Side-chain replacements in an antibody Fv modelled against UPF0102 protein CVT93_04115

The target is UPF0102 protein CVT93_04115 from unclassified Bacteroidota.

Target sequence: MMQRSDRGETGRIGEREAERFLHKEGLKTLDKNWRAGHREIDLIMEGVDGIHFVEVRTLRVPNIHEPFESITRKKQMLLMSAARAYLASRRLYNEAIFDIVSVVLNGDKAEIQYFPDAFSPDW

Starting Fv, numbered sequentially along each chain: VH: EVQLVESGGGVVQPGRSLRLSCAASEFDSNSGFSHWVRQAPGKGLEWVALILNNGNIQYYADSVKGRFTISRDNSKNTLYLQMNSLRAEDTAVYYCARLQFLKGRIINGMYVWGQGTTVTVSS VL: EIVMTQSPAFMSATPGDKVNISCKASQDIDELLNWYQQKPGEAAIFIIQEASVLLPGISPRFSGSGYGTDFTLTINNIESEDAAYYFCLQAYRLPRTFGGGTKVEIK

Backbone model:
Amino acid sequence: MMQRSDRGETGRIGEREAERFLHKEGLKTLDKNWRAGHREIDLIMEGVDGIHFVEVRTLRVPNIHEPFESITRKKQMLLMSAARAYLASRRLYNEAIFDIVSVVLNGDKAEIQYFPDAFSPDW
Amino acid sequence: EVQLVESGGGVVQPGRSLRLSCAASEFDSNSGFSHWVRQAPGKGLEWVALILNNGNIQYYADSVKGRFTISRDNSKNTLYLQMNSLRAEDTAVYYCARLQFLKGRIINGMYVWGQGTTVTVSS
Amino acid sequence: EIVMTQSPAFMSATPGDKVNISCKASQDIDELLNWYQQKPGEAAIFIIQEASVLLPGISPRFSGSGYGTDFTLTINNIESEDAAYYFCLQAYRLPRTFGGGTKVEIK
């Protein structure tokens, strides 16, 4: 099943806000919305500690879930598989770091909740 | 595990104000949603308000909108509930609650609760 | 707002019984239903996340099921320490809303 990345403007706003936040955290964008088959990565960012593979969750008040409630182990495995494919395709040997960014929108206000290194690969 | 301790409860007359505090045992820049929940004597639980970790987005139950203000001071690792124009029906034990983020583990929702602080509004 | 209706409001059980507590939502909330246990004079304890996921440290005698609007908390082989109020909470949208609670007493 493919989540439609064009669930409209909200998802695009959330990813832009997350990227801006992560730039302020000292990360640099390598790729956005990278796809390989059924595997998708929202943001791929370079840090001094490795390459961050970022899942962005955008929520609009009042439809607010807790940050981790929708990130199943199955989804984590898919993201880790996608990250492995990305590293191989680019011949990169950096540490892989998996982040969750929750973007909460309420009218014109946005709030970022950043959960760095939220889960670990089994490799 | 983070521990939460509420304070600031007491006996006050209707129309008066109180400020509740919730101190966390550890600094937690990634606390997710922080909540206040109350329980009137002999009654069930009632969700009151939440605030996100940067304090930019708050949401209130209808029963307290316009009278209560949730806030936080991240430098003191403390959550607040300013309660104005108190009414008899605000009499309750007030709990603060939030998620606990641990690397590689998902602990969601209102996982960590304080012991509660009692507010009594009576003549 | 989303109204959460629990039943029964009260029940009495004998040690060893299997107990079911129902929670119904006024609209579809997917699986975003949490269960809490509260003993008299204490804060609530989070026991079941997302309808069916057991929280760390919670006895495997507890289980949950449901999706959409109808949810069930099950306590197998009930013990005296399980005497408590049980509350469901929808975590689908704001404002958060609790069910009215179920008081469970043990003979």
């Amino acid at each position: 099943m493919m989540q439609r990345s064009d669930r409209g403007e909200t998802g695009r706003i959330g990813e832009r806000e997350a990227e801006r936040f992560l730039h302020k955290e000292g990360l640099k964008t390598l790729d956005k919305n990278w796809r390989a088959g059924h595997r998708e990565i929202d943001l791929i960012m370079e840090g001094v500690d490795g390459i961050h593979f970022v899942e962005v969750r955008t929520l609009r008040v009042p439809n607010i879930h807790e940050p981790f409630e929708s990130i199943t182990r199955k989804k984590q495995m898919l993201l880790m598989s996608a990250a492995r494919a990305y590293l191989a395709s680019r011949r990169l040997y950096n540490e892989a770091i998996f982040d969750i960014v929750s973007v909460v929108l309420n009218g014109d206000k946005a709030e970022i909740q950043y959960f760095p290194d939220a889960f670990s690969p089994d490799w | 595990e983070v521990q939460l301790v509420e304070s600031g409860g007491g006996v006050v007359q209707p129309g008066r104000s109180l400020r509740l505090s919730c101190a966390a045992s550890e600094f937690d820049s990634n606390s997710g949603f922080s909540h206040w929940v109350r329980q009137a004597p002999g009654k069930g639980l009632e969700w009151v308000a939440l605030i996100l970790n940067n304090g930019n987005i708050q949401y209130y139950a209808d029963s307290v909108k316009g009278r209560f203000t949730i806030s936080r001071d991240n430098s003191k690792n403390t959550l607040y509930l300013q309660m104005n124009s108190l009414r008899a029906e605000d009499t309750a034990v007030y709990y603060c609650a939030r998620l606990q983020f641990l690397k590689g583990r998902i602990i969601n929702g209102m996982y960590v609760w304080g012991q509660g602080t009692t507010v009594t509004v009576s003549s | 707002e989303i109204v959460m209706t629990q039943s029964p409001a009260f029940m009495s059980a004998t040690p060893g019984d299997k107990v079911n507590i129902s929670c119904k939502a006024s609209q579809d909330i997917d699986e975003l239903l949490n269960w809490y246990q509260q003993k008299p004079g204490e804060a609530a304890i989070f026991i079941i996340q997302e309808a069916s996921v057991l929280l760390p440290g919670i006895s495997p005698r507890f289980s949950g099921s449901g999706y959409g609007t109808d949810f069930t908390l099950t306590i197998n082989n009930i013990e005296s320490e399980d005497a408590a109020y049980y509350f469901c909470l929808q975590a689908y949208r704001l404002p958060r809303t609790f069910g009215g609670g179920t008081k469970v007493e043990i003979k």

All structures and changes in binding described here come from prediction, not measurement.

The first candidate carries VH F33->L + VH G55->H. In the starting design, VH F33 rests against target I64, E66 and Q113, and the backbone of VH G55 hydrogen-bonds to target E111. The candidate scores far below the start, which remains the current lead. No reliable binding geometry emerges, so contacts cannot explain the result or assign it to either replacement.

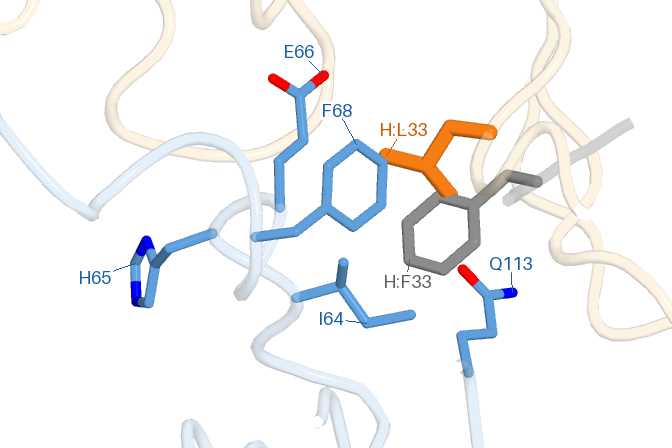
VH F33->L near target I64, E66 and Q113, with the old side chain gray, the new one orange and target residues blue. Here and below, any dashes link polar atoms that lie close in one sampled model; a bond that most other predictions lack is treated as absent in the text.

The next candidate combines VH N108->F + VL E50->M. VH N108 touches target E66, while VL E50 lies against target E69, another negatively charged residue. The pair is expected to help and is carried forward. VH F108, in CDR-H3, meets target P67, F68 and F115, and VL M50 contacts target P67. Covering a nonpolar patch with a ring and relieving charge repulsion are both plausible causes, though their shares are unknown.

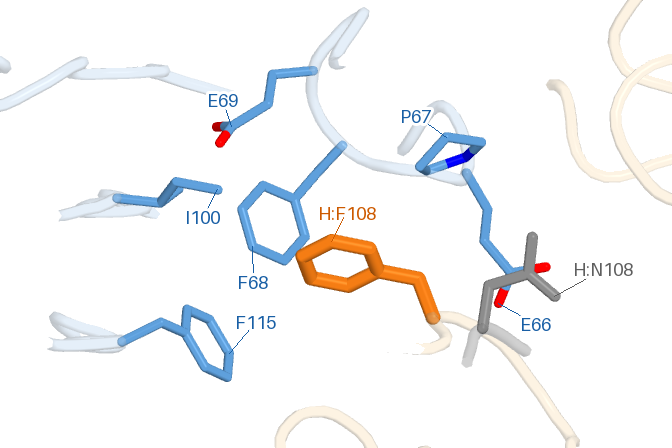
VH N108->F among target E66, P67, F68 and F115.

In VH N54->L + VH I106->F + VL M50->E, the outgoing residues touch target E111, F115 and P67, respectively. This candidate scores below the current lead. VH L54 keeps the contacts with target E111, VH F106 reaches target I100, F115 and A118, and VL E50 hydrogen-bonds to target S70. However, VH L99 loses target F115. The larger ring may crowd its neighbours, or the restored charge may be unwelcome near target E69.

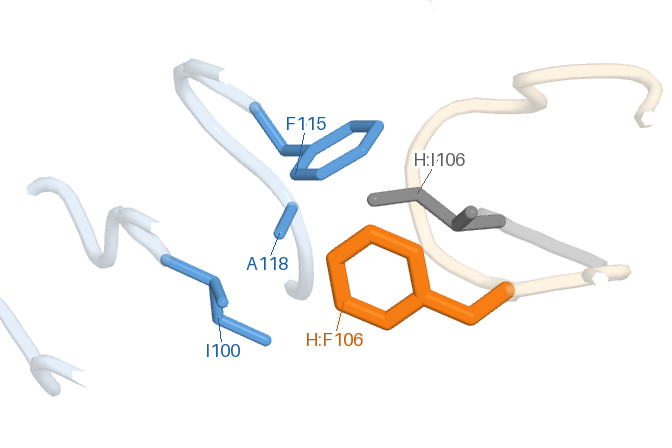
VH I106->F beside target I100, F115 and A118.

The replacements VH N54->G + VH N56->S lie in CDR-H2, where both asparagines lean on target E111 and bond to it through their backbones. The candidate scores above the current lead and takes its place. Both backbone bonds persist, and VH S56 adds a side-chain hydrogen bond to target E111 and a backbone bond to target K109. Smaller residues probably let the turn fit more comfortably around the carboxylate.

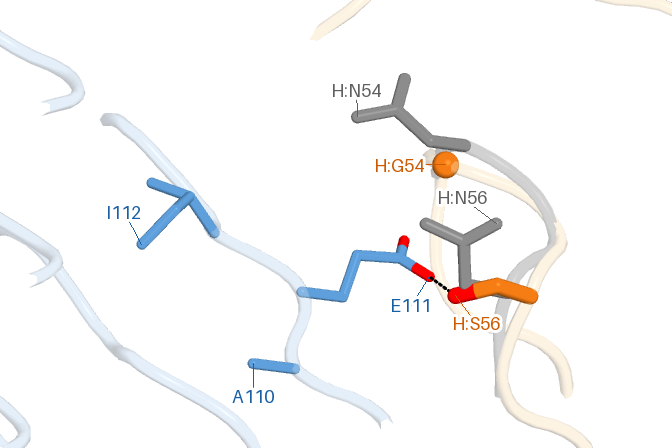
VH N54->G + VH N56->S alongside target A110, E111 and I112.

VH R105->Q + VH F108->V alters CDR-H3. VH R105 shares a backbone hydrogen bond with target A118, and VH F108 now covers target E66, P67, I71 and F115. The change is expected to hurt. VH Q105 makes no lasting contact, although VH G104 picks up a backbone bond to target A118. VH V108 retains only target E66 and P67, suggesting that valine is too short to span the hydrophobic patch.

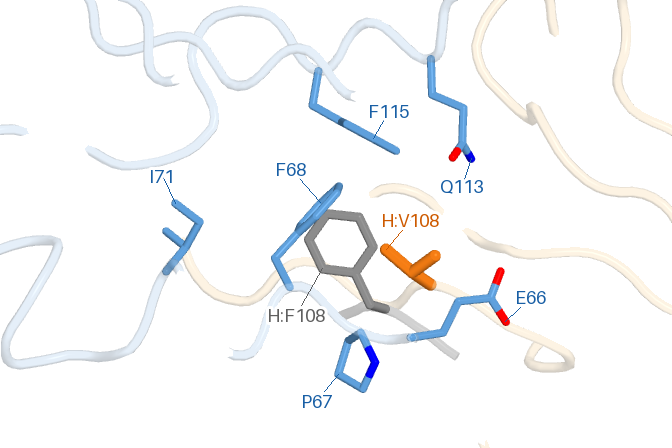
VH F108->V with target E66, P67, I71 and F115.

Next comes VH I57->Y + VH F108->W + VL A91->S. VH I57 sits on target V104 and N106, VH F108 occupies the patch around target F115, and VL A91 pairs with the backbone of target E66. The result scores far below the current lead. The Fv shifts, with VH Y57 moving to target V61 and I64, VH W108 meeting target F68, E69, I100 and F115, and VL S91 disengaging. The two bulkier side chains may not fit the original arrangement.

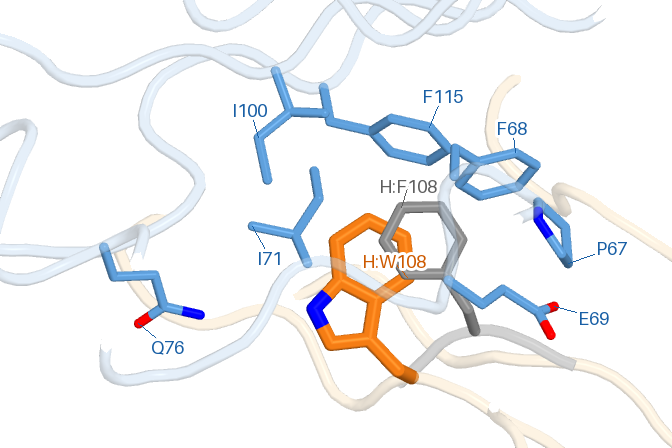
VH F108->W amid target F68, E69, I100 and F115.

The candidate VH L99->Y + VH I106->L changes two CDR-H3 residues that both contact target F115. It scores below the current lead. VH Y99 keeps that contact, but VH L106 only grazes target E69, I100 and A118, and VH N30 loses target Y114 and F115. The branching of isoleucine may suit this surface better, although the added bulk of tyrosine could also be responsible.

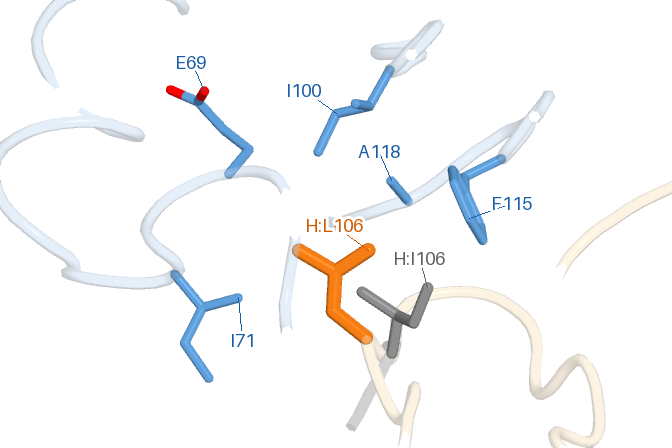
VH I106->L near target E69, I100, F115 and A118.

With VH G54->Y + VH F101->V, the residues replaced are a glycine whose backbone bonds to target E111 and a phenylalanine lying across target F115, P116 and A118. These replacements are expected to hurt. VH Y54 preserves the bond and rests against target E111, whereas VH V101 has no stable partner, and nearby VH K103 and VH G104 lose contacts with target D117. Removing the ring probably loosens this stretch of CDR-H3.

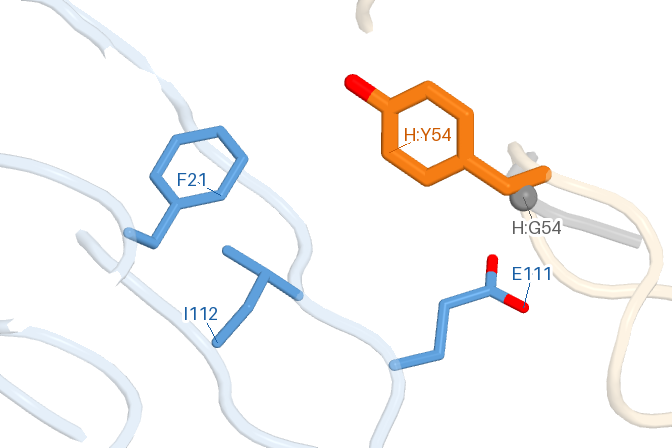
VH G54->Y with target F21, E111 and I112.

Another candidate carries VH F101->P + VH F108->L + VL L94->D. Both phenylalanines contact target F115 and residues around it, while VL L94 touches target P62 and I64 and bonds to the backbone of the former. The combination is expected to hurt considerably. In a shifted pose, VH P101 is detached, VH L108 meets target E69 and F115, and VL D94 merely brushes target H65. Losing two rings while placing a charge at a nonpolar site likely weakens several anchors together.

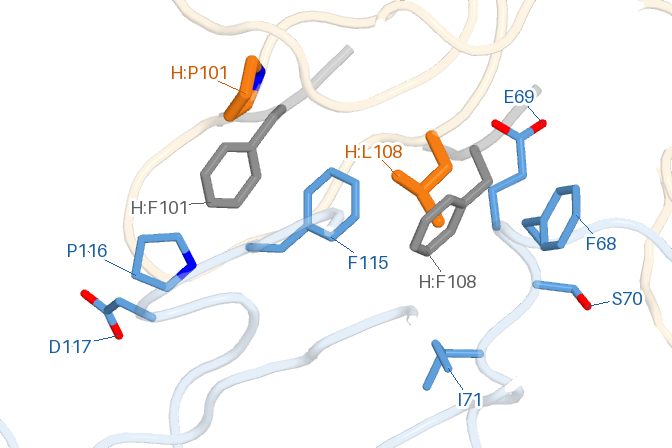
VH F101->P + VH F108->L near target E69, I71, F115 and P116.

VH F33->L + VH S56->H + VL L94->W spans three loops. VH F33 contacts target I64 and E66, VH S56 bonds to target K109 and E111, and VL L94 holds target P62 and I64. This candidate scores far below the current lead. The Fv repositions, bringing VH L33 to target F68 and E69 and VL W94 to target I64 and F68, while VH H56 lacks the serine's hydrogen bonds. A poor size match at any of these sites could drive the shift.

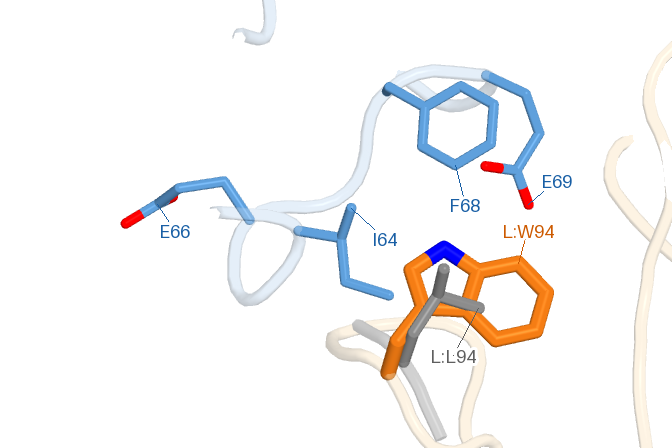
VL L94->W near target I64 and F68, with the previous binder superposed on the new pose.

In VH G54->S + VL Y92->N, the glycine bonds through its backbone to target E111, and the CDR-L3 tyrosine both touches target H65 and makes a backbone bond to it. The pair is expected to hurt substantially. VH S54 hydrogen-bonds to target E111, but VH S56 loses its backbone bond there, and VL N92 only skims target H65, E66 and P67. A disturbed turn, lost aromatic packing or both may account for the drop.

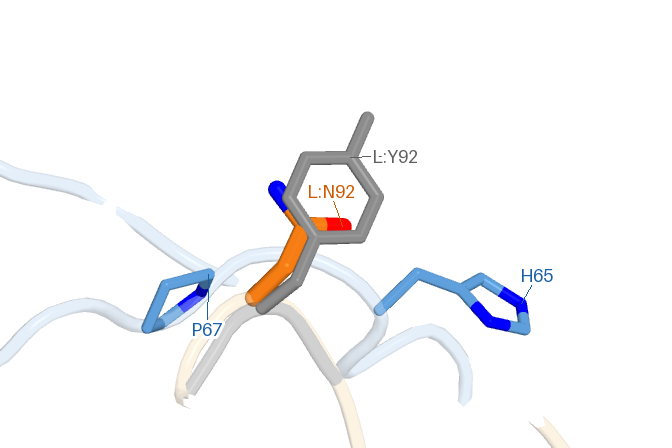
VL Y92->N beside target H65 and P67, with the previous binder superposed on the new pose.

The following candidate is VH F33->Q + VL L32->M. VH F33 lies against target I64 and E66, and VL L32 against target H65. It scores below the current lead. VL M32 maintains its contact, but VH Q33 scarcely reaches target I64 and Q113, and VH N30 loses target Y114 and F115. The missing ring in CDR-H1 seems the likelier cause.

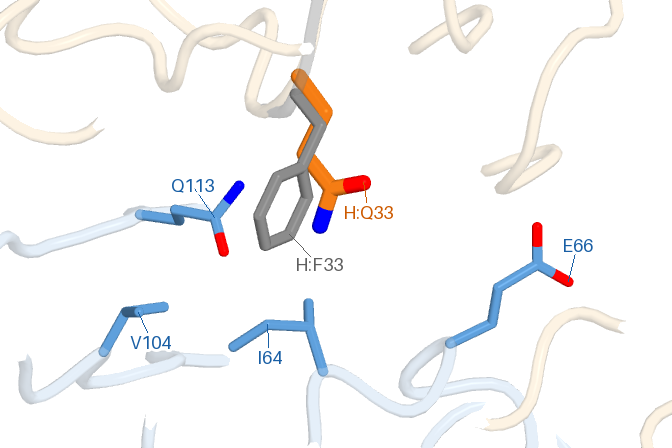
VH F33->Q with target I64, E66, V104 and Q113.

VH F101->H + VH L102->K + VL R96->Y involves both CDR3 loops. VH F101 covers target F115, P116 and A118, VH L102 lightly touches target D117, and VL R96 bonds to the backbone of target I64 and forms a salt bridge with target E66. The set is expected to help, and the candidate becomes the current lead. VH H101 stays on target F115 and P116 and adds a hydrogen bond to the latter's backbone, while VH K102 remains peripheral. VL Y96 keeps the bond to target I64 without the salt bridge, and target E66 gains a bond from the VH F33 backbone. Histidine may contribute by combining a flat ring with a polar group, but no replacement is tested alone.

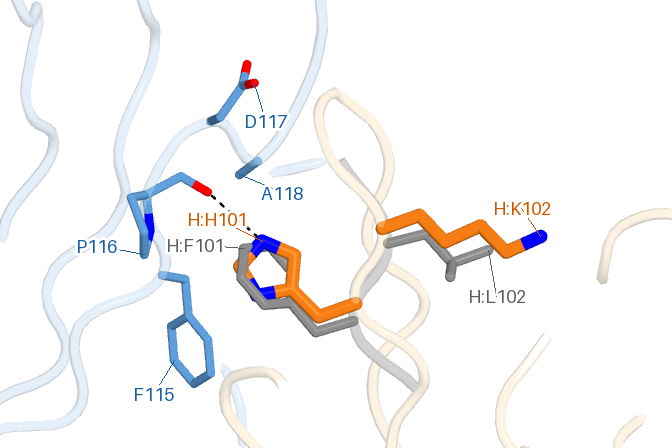
VH F101->H + VH L102->K beside target F115, P116, D117 and A118.

In VH G32->L + VH G54->F + VL R93->Q, the glycine backbones bond to target Q113 and E111, respectively, while VL R93 lies along target P62 and N63 and hydrogen-bonds to the latter. The candidate scores far below the current lead. VH L32 contacts target E66, S102, Q113 and F115, and VH F54 touches target E111, but neither retains its backbone bond. VL Q93 hardly reaches target N63. The added packing apparently does not repay the lost hydrogen bonds.

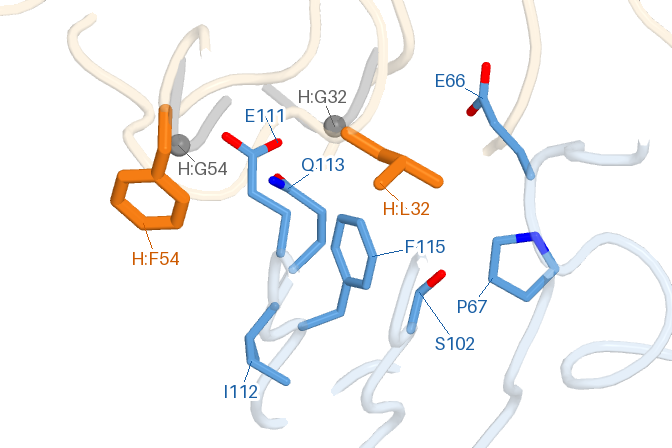
VH G32->L + VH G54->F among target E66, S102, E111, Q113 and F115.

The best design overall carries VH N54->G + VH N56->S + VH F101->H + VH L102->K + VH N108->F + VL E50->M + VL R96->Y. It scores far above the start, and its interface is predicted with confidence.

Final Fv: VH: EVQLVESGGGVVQPGRSLRLSCAASEFDSNSGFSHWVRQAPGKGLEWVALILNGGSIQYYADSVKGRFTISRDNSKNTLYLQMNSLRAEDTAVYYCARLQHKKGRIIFGMYVWGQGTTVTVSS VL: EIVMTQSPAFMSATPGDKVNISCKASQDIDELLNWYQQKPGEAAIFIIQMASVLLPGISPRFSGSGYGTDFTLTINNIESEDAAYYFCLQAYRLPYTFGGGTKVEIK

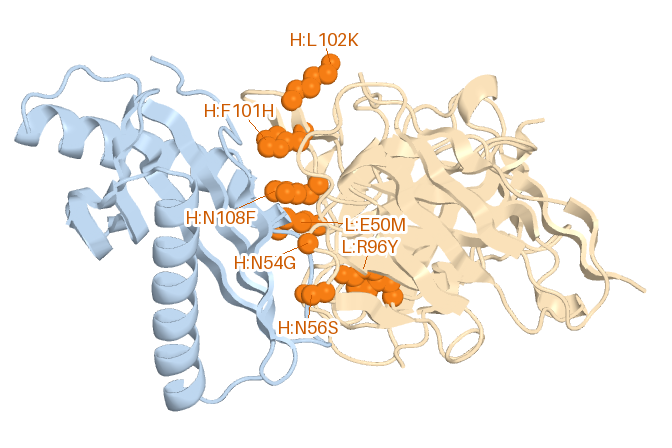
The final complex, with the target pale blue, the binder pale orange and side chains that differ from the start shown as orange spheres.

The predictions favor a binder that covers the hydrophobic patch formed by target P67, F68, I71, I100 and F115. Phenylalanine at VH 108 spans it, supported by VH L99 and VH I106, and a ring at VH 101, histidine in the best design, covers its edge at target P116. Target E111 is best served by a compact turn of VH G54, VH G55 and VH S56 that offers backbone and hydroxyl hydrogen bonds. Along target P62 to E66, the favored partners are an aromatic VH F33, an aliphatic VL L94 and the hydrogen-bonding VL R93 and VL Y96, with an uncharged VL M50 next to target E69.

The predictions disfavor acidic residues at VL 50 or VL 94, loss of the rings at VH 33, VH 101, VH 108 or VL 92, and extra bulk at VH 32, VH 108 or in the CDR-H2 turn. Because the replacements come in groups, each of these preferences is an inference, but together they point to matched side-chain size and preserved backbone hydrogen bonds as better guides than added contact alone.